Side-chain changes in a nanobody against a plant X8 domain

The target is an X8 domain-containing protein from a flowering plant, and the sequence used here may represent only one domain of it. The site combines loops, a short strand and a little helix, mixing acidic side chains with hydrophobic ones. The binder is a nanobody of 119 residues, numbered sequentially like the target, without an antibody numbering scheme.

Target sequence: MMSPNFPRILLLALSFHALMLQKSEGQFEEWCIADEQTPDDELQRAMDWACGKGGADCSKIQMNQPCYMPNTIRDHASYAFNDYYQKFKHKGATCYFNAAALITDLDPSQHSCKFDYLP

Starting nanobody: QVQLQESGGGLVQSGGSLRLSCAASRNDIIFKLMGWYRQAPGNQRELVASISYSGRPEYVDSVKGRFTISRDIAENTVYLQMNSLNPEDTAVYYCKGLGYRNEEPVRYWGKGTQVTVSS

The two are predicted to dock like this:
């Protein structure tokens, strides 16, 4: 009699194997962050759109929230851009923001601020 | 199609140095971010260092202080100076470029160059 957990264990093993193969073929977890050359006024406008009509959850960059510090427009925009990108990338969203953003393979999380990656 | 071409790999003794280069075959894409990755036999490909368009480098901890990434924007080329090499640095090193085409991020990989560090 097979264990009721056998299909889940097999599915977990297959998922791990597929993830390992993706890394060997050059596919990595990616985040969307603010471009360093974009001026603050452009970042602010892009962030306002992302947090508003874009549908990013910007509650975590508010005062006393985990992603408030560092308190810079660039760091706040990076969080907003990534939340937008991760949520909607499979529905046509891109990491562009009129060239205010770029894709990175380096996890931008720091201290109390976690940048999500959603498969 | 843009091609990235690595060079500078080879065999070196422990403690030695190598300088890798990666040049784009065309200048029709401006890479916002370029990076070096490596893959040792039996392991996943991993990020080593990345550099932004303005020249701001990032390194993984295992190479900090030993490796230096730099780029020449005019020549559309990225470099990796590798000092104090040890056998654990043995791998195929790949160049990666990230840019934009038609408001979408695009990713290009080089074909790789072998670095072998003997004890």
């Amino acid at each position: 009699m097979m264990s009721p957990n056998f299909p889940r264990i097999l599915l977990l093993a297959l998922s791990f194997h597929a993830l390992m193969l993706q890394k060997s073929e050059g596919q990595f977890e990616e985040w969307c962050i603010a471009d360093e050359q974009t001026p603050d006024d452009e970042l602010q406008r892009a962030m306002d759109w992302a947090c508003g009509k874009g549908g990013a959850d910007c509650s975590k960059i508010q005062m006393n929230q985990p992603c408030y510090m560092p308190n810079t427009i660039r760091d706040h925009a990076s969080y907003a851009f990534n939340d937008y990108y991760q949520k909607f990338k499979h529905k046509g969203a891109t990491c562009y923001f009129n060239a205010a953003a770029l894709i990175t393979d380096l996890d931008p999380s720091q201290h109390s601020c976690k940048f999500d990656y959603l498969p | 199609q843009v091609q990235l071409q690595e060079s500078g790999g080879g065999l070196v003794q422990s403690g030695g140095s190598l300088r890798l280069s990666c040049a784009a075959s065309r200048n029709d894409i401006i890479f916002k971010l370029m990076g070096w990755y490596r893959q040792a036999p039996g392991n996943q490909r991993e990020l080593v260092a990345s550099i932004s368009y303005s020249g701001r480098p990032e390194y993984v901890d295992s190479v900090k202080g030993r490796f230096t990434i730099s780029r020449d924007i005019a020549e559309n080329t990225v470099y990796l100076q590798m000092n104090s090499l040890n056998p654990e640095d043995t791998a195929v090193y790949y160049c990666k470029g990230l840019g934009y085409r038609n408001e979408e991020p695009v990713r290009y990989w080089g074909k790789g160059t072998q670095v072998t560090v003997s004890s």

All structures and binding effects here are model predictions, and experiments might show something different.

At the outset, the nanobody's CDR1 and CDR2 face the target loop running from Asp35 to Gln37. CDR3 reaches Glu30 and the stretch from Cys95 to Asp105, while framework residues lie against Phe28 and Leu106. Each variant is compared with the parent sequence, meaning the best design up to that point.

Carrying L98Y, the binder is predicted to attach to the target about as firmly as before. In CDR3, Leu98 rests against the target's Ile103. Tyrosine keeps that contact and adds hydrogen bonds to the target's Glu30 and Asp105. These may only repay the cost of taking water away from the two carboxylates, and the change is not kept.

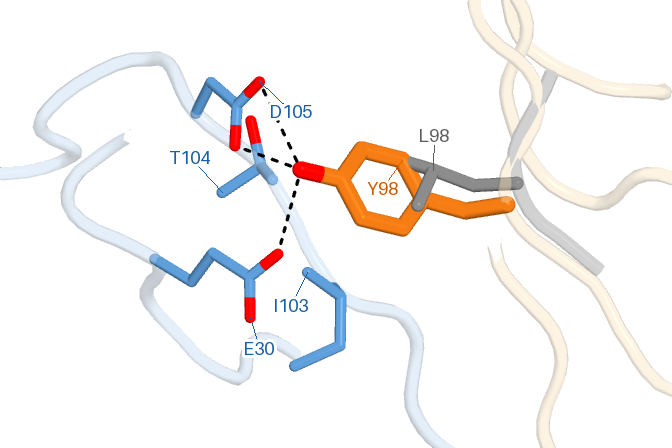
L98Y near target Glu30, Ile103, Thr104 and Asp105, with the old side chain gray, the new one orange and target residues blue. These views use one predicted model apiece and draw its polar contacts as dashes; the description keeps to bonds found in a majority of the models.

As far as predicted binding goes, K32H/P105V is severely detrimental. In the parent, Lys32 of CDR1 forms a salt bridge with the target's Asp35, and Pro105 of CDR3 grazes Thr94, Cys95 and Ile103. The variant cannot be placed reliably on the target. Histidine is shorter than lysine and mostly uncharged, while valine removes proline's restraint on the loop, so either could be responsible.

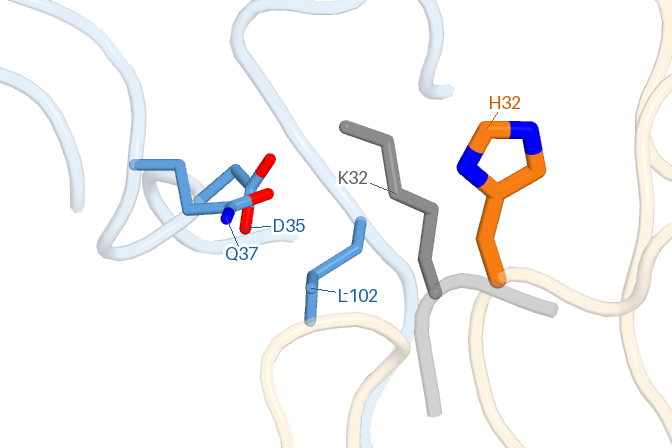
K32H with target Asp35, Gln37 and Leu102.

The S54H/Y100F form of the binder is expected to grip the target less tightly. Ser54 in CDR2 hydrogen-bonds to the target's Glu36, and Tyr100 in CDR3 lies against Tyr96 while hydrogen-bonding to the target backbone at Cys95 and Ala101. Phenylalanine lacks the hydroxyl for such bonds, and histidine may crowd the Glu36 loop, but with no dependable model of the complex both explanations are tentative.

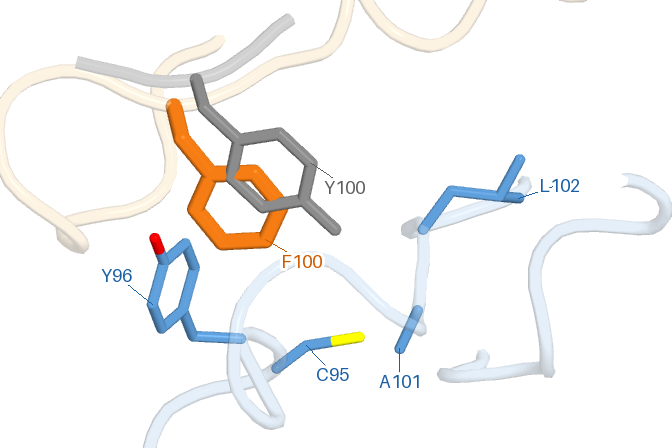
Y100F with target Cys95, Tyr96, Ala101 and Leu102.

In comparison to the parent sequence, the binder carrying S52F/R56Y shows a predicted gain in affinity. Both positions are in CDR2. Ser52 gives up its hydrogen bond to the target's Glu36, and phenylalanine instead packs against Ile33, Glu36 and Leu102. Arg56 had a salt bridge to Glu36, whereas tyrosine finds no lasting partner, and the binder's Lys96 also loses its bridge to Glu30. Buried hydrophobic surface plausibly outweighs these losses. This variant becomes the parent.

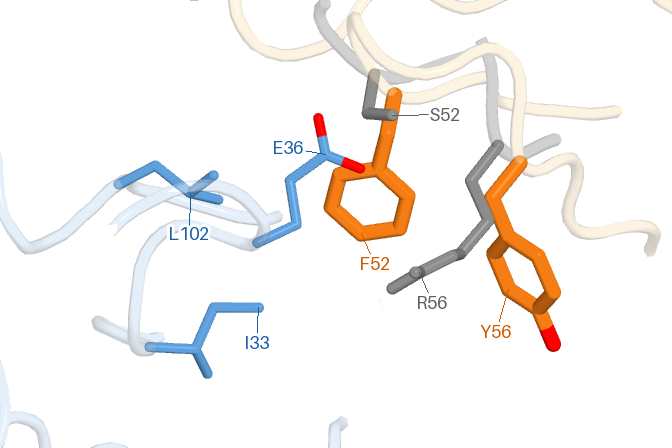
S52F/R56Y with target Ile33, Glu36 and Leu102.

In the K32N/F52L variant, modelled recognition of the target is far poorer than in the parent, and no trustworthy complex emerges. Asparagine cannot reproduce Lys32's salt bridge to the target's Asp35 and may fall short of Leu102, which the lysine also touches. Leucine offers less surface than phenylalanine to Ile33 and Leu102. The effects cannot be separated, though Lys32 has now been replaced in two heavy losses.

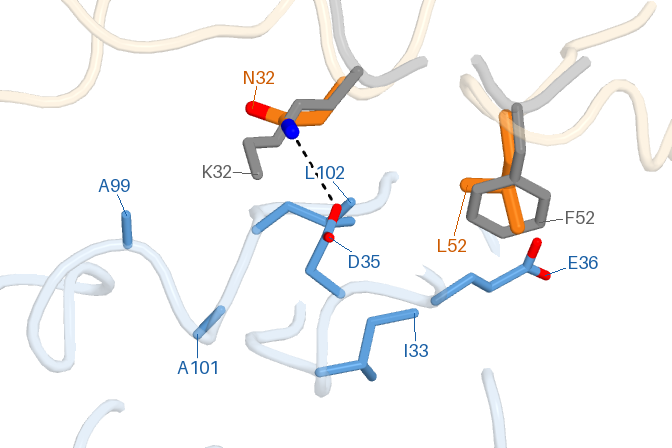
K32N/F52L with target Ile33, Asp35, Glu36, Ala99, Ala101 and Leu102.

Carrying Y56R, the binder should attach more firmly, according to the prediction. The restored arginine packs against the target's Glu36 and pairs with its charge, where tyrosine made no consistent contact, although Ser54 loses a backbone hydrogen bond to that glutamate. This suggests that the earlier gain came from Phe52, in spite of Tyr56. Arg56 is kept, leaving S52F as the only difference from the start.

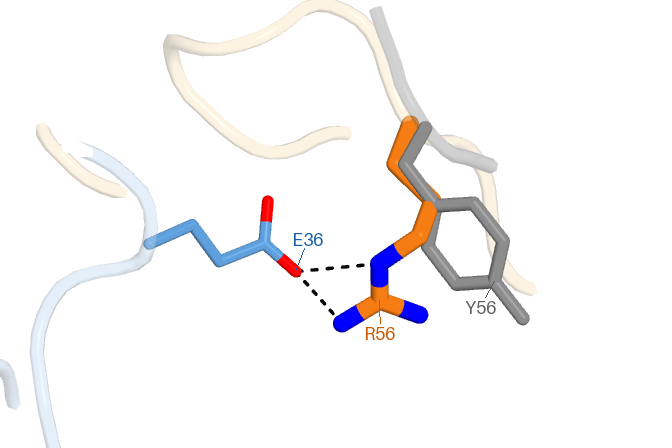
Y56R with target Glu36.

For computed binding, R101A is essentially neutral. Neither arginine nor alanine at this CDR3 position holds a contact with the target, which fits a side chain that contributes little. The neighboring Tyr100 picks up packing against the target's Cys95 without evident benefit, and the parent stands.

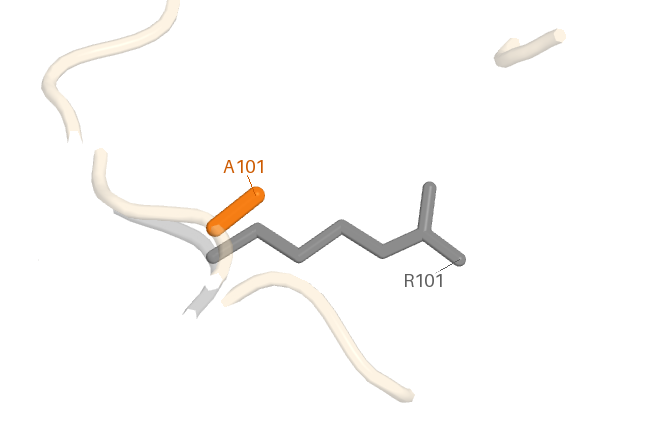
R101A, with no target residue close enough to be drawn.

The S54G/L98Y/G99V form is predicted to grip the target more tightly. In CDR2, glycine gives up Ser54's hydrogen bond to the target's Glu36 and only brushes Gln37. In CDR3, Leu98 had just marginal contacts in this parent, whereas Tyr98 packs against Leu102 and Ile103 and hydrogen-bonds to the Ile103 backbone. Val99, like the glycine it replaces, has no regular partner. The binder's Tyr100 and Pro105 gain packing on Cys95 and Ile103 respectively, while Arg107 loses packing on Glu30.

Since L98Y alone was neutral in the starting design, the accompanying changes may seat the tyrosine differently, perhaps with valine stiffening the loop. No single change can take the credit, and all three go forward.

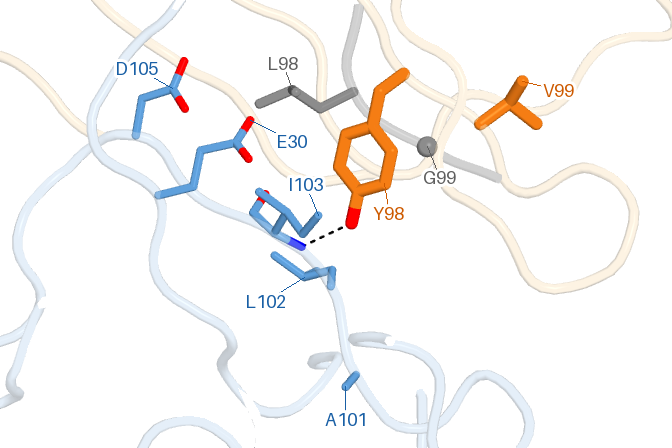
L98Y and G99V with target Glu30, Ala101, Leu102, Ile103 and Asp105.

Relative to this new parent, the binder carrying F52S shows a gain in predicted affinity. Serine trades the ring's packing on the target's Ile33, Glu36 and Leu102 for a hydrogen bond to Glu36, and Lys32 now packs against Asp35. Meanwhile the binder loses Leu33's contact with Thr104, Arg56's salt bridge to Glu36 and Tyr98's contact with Leu102, so the contacts alone hardly explain the gain. With the Ser54 hydroxyl gone, one at position 52 may be worth more than it was. Ser52 is carried forward.

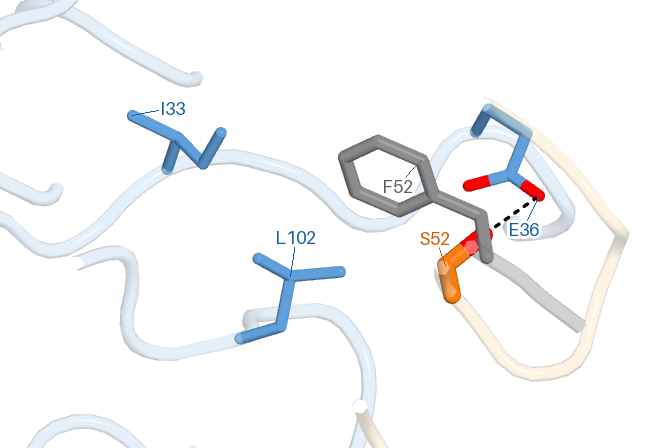
F52S with target Ile33, Glu36 and Leu102.

In the P105M variant, recognition of the target is predicted to be poorer than in the parent. Methionine packs against the target's Ile103 as proline does, but Tyr98 exchanges its bond to the Ile103 backbone for bonds to Glu30 and Asp105, the partners it had in the neutral L98Y variant. Lys96 regains its salt bridge to Glu30, evidently without compensating. Proline may help shape CDR3 so that Tyr98 meets the strand, and it stays.

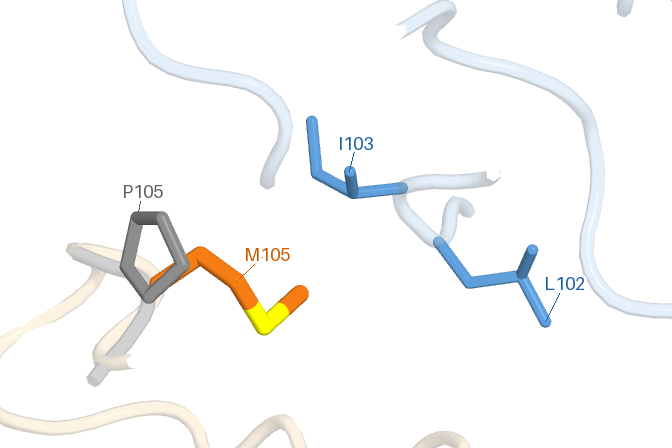
P105M with target Leu102 and Ile103.

Carrying S52T/G54S/E103K, the binder is expected to attach less firmly. Thr52 keeps the hydrogen bond to the target's Glu36 and adds packing, and Ser54 again bonds to Glu36 and rests on Gln37. In CDR3, Lys103 lies against Tyr96 as the glutamate did and adds a backbone hydrogen bond to Thr94. Only the framework contact between Arg45 and the target's Ser24 disappears, so the contacts do not account for the decline. The changes are dropped.

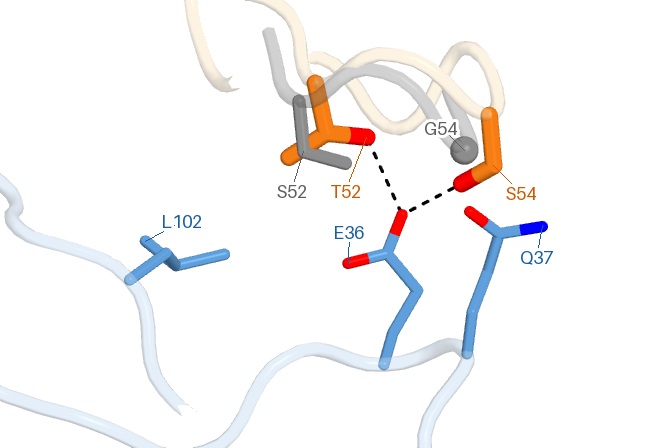
S52T and G54S with target Glu36, Gln37 and Leu102.

As far as modelled binding goes, Y59D is about neutral. Tyrosine and aspartate at this CDR2 position both scarcely reach the target's Leu106. Tolerance of such different side chains suggests a peripheral position, and the parent is retained.

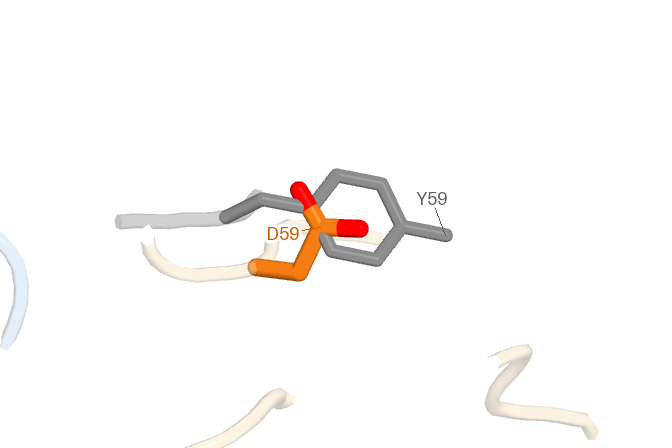
Y59D, with no target residue near enough to be shown.

The R56Q/K96I/E104N form is predicted to grip the target far less tightly. In the parent, Arg56 lies against the target's Glu36, Lys96 in CDR3 forms a salt bridge with Asp105, and Glu104 only skims Thr94. The variant has no reliable placement. Removing positive charges beside two target carboxylates is a likely cause, particularly as isoleucine offers Asp105 no polar partner, but the individual costs are unknown.

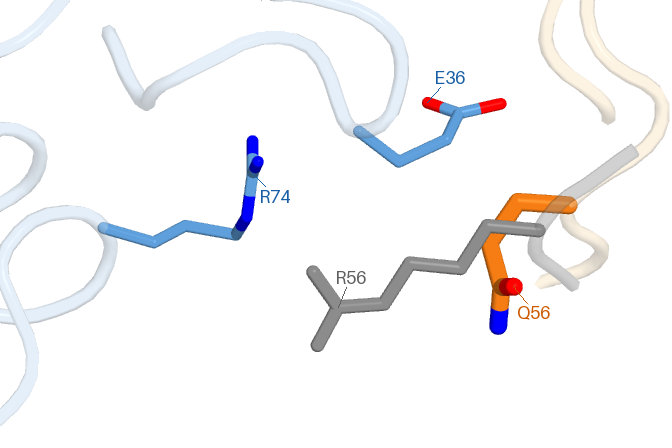
R56Q with target Glu36 and Arg74.

Compared with the parent sequence, the binder carrying Y53W/G54F/E103Q shows a large loss of predicted affinity. In CDR2, Trp53 loses tyrosine's faint contact with the target's Gln37, and Phe54 packs there instead. Gln103 stays against Tyr96 and adds a backbone hydrogen bond to Thr94, while Arg45 again leaves Ser24. These modest differences do not explain so large a drop, though two bulky rings may strain the CDR2 turn, where glycine allows unusual backbone angles.

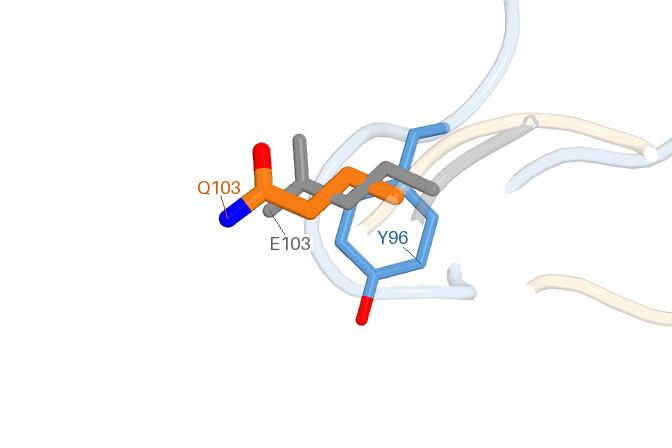
E103Q with target Tyr96.

In the Y53R variant, computed recognition of the target is roughly equal to that of the parent. Arginine, like tyrosine, just grazes the target's Gln37 and forms no salt bridge with the nearby acidic residues. Arg45 loses Ser24 here too, so that contact probably does not explain the earlier declines. Tyr53 remains.

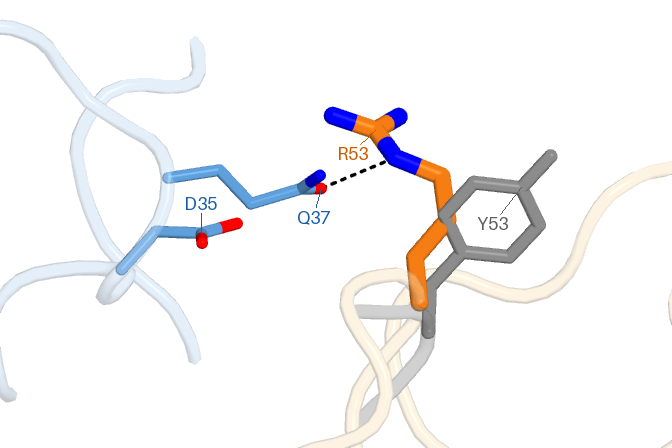
Y53R with target Asp35 and Gln37.

Carrying Y98G/Y100K, the binder is predicted to attach far less firmly, and no convincing complex is obtained. In the parent, these CDR3 tyrosines hydrogen-bond to the target backbone at Ile103, Cys95 and Ala101 and pack against Ile103, Cys95 and Tyr96. Glycine removes one side chain entirely, and lysine puts a flexible, charged group in place of the other ring. The pair appears important, although their shares are unresolved.

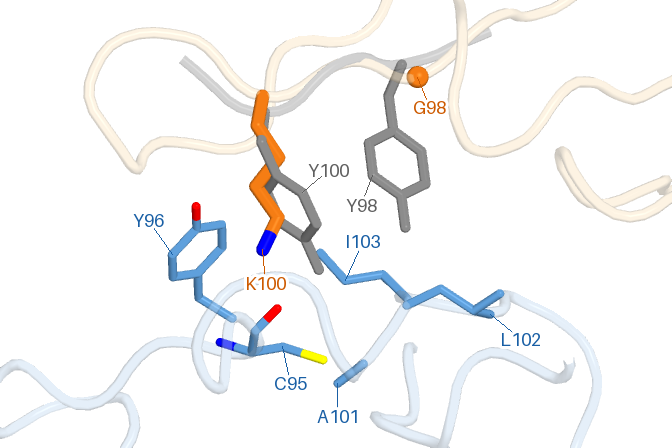
Y98G/Y100K laid onto the parent's pose, with target Cys95, Tyr96, Ala101, Leu102 and Ile103.

The best design overall is the one reached with F52S. With positions 52 and 56 back at their original residues, it differs from the start by S54G/L98Y/G99V. Its predicted binding is far better, and its interface is modelled with confidence.

Final nanobody: QVQLQESGGGLVQSGGSLRLSCAASRNDIIFKLMGWYRQAPGNQRELVASISYGGRPEYVDSVKGRFTISRDIAENTVYLQMNSLNPEDTAVYYCKGYVYRNEEPVRYWGKGTQVTVSS

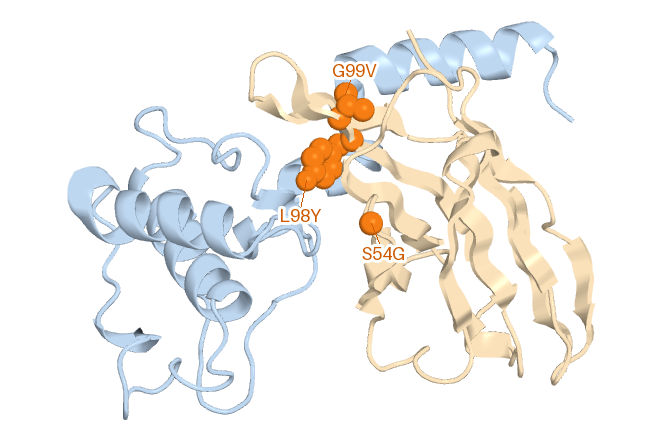
The whole final complex, with the target pale blue, the binder pale orange and side chains that differ from the start shown as orange spheres.

For this target, the predictions favor a binder that meets the acidic residues with positive side chains: Lys32 at Asp35, Lys96 at Asp105, Arg107 at Glu25 and Glu30, and Arg56 beside Glu36. They favor tyrosines at binder positions 98 and 100, combining ring packing with hydrogen bonds to the target backbone, and proline at 105 against Ile103. In CDR2, serine at 52 suits Glu36 when paired with glycine at 54, although phenylalanine is preferred at 52 in the starting context. The framework completes the modelled interface, with Tyr37 on Phe28 and Asp105, Leu47 on Asp105 and Leu106, and Trp109 on Glu25.

The predictions argue against removing either lysine, replacing Tyr100, putting bulk at 54 or altering Glu103, although each was tried only alongside other changes. Binder positions 53, 59 and 101 tolerate the single changes tried. Extra side-chain hydrogen bonds to the target's carboxylates do not by themselves raise predicted affinity, and seem to matter less than how CDR3 sits against the strand.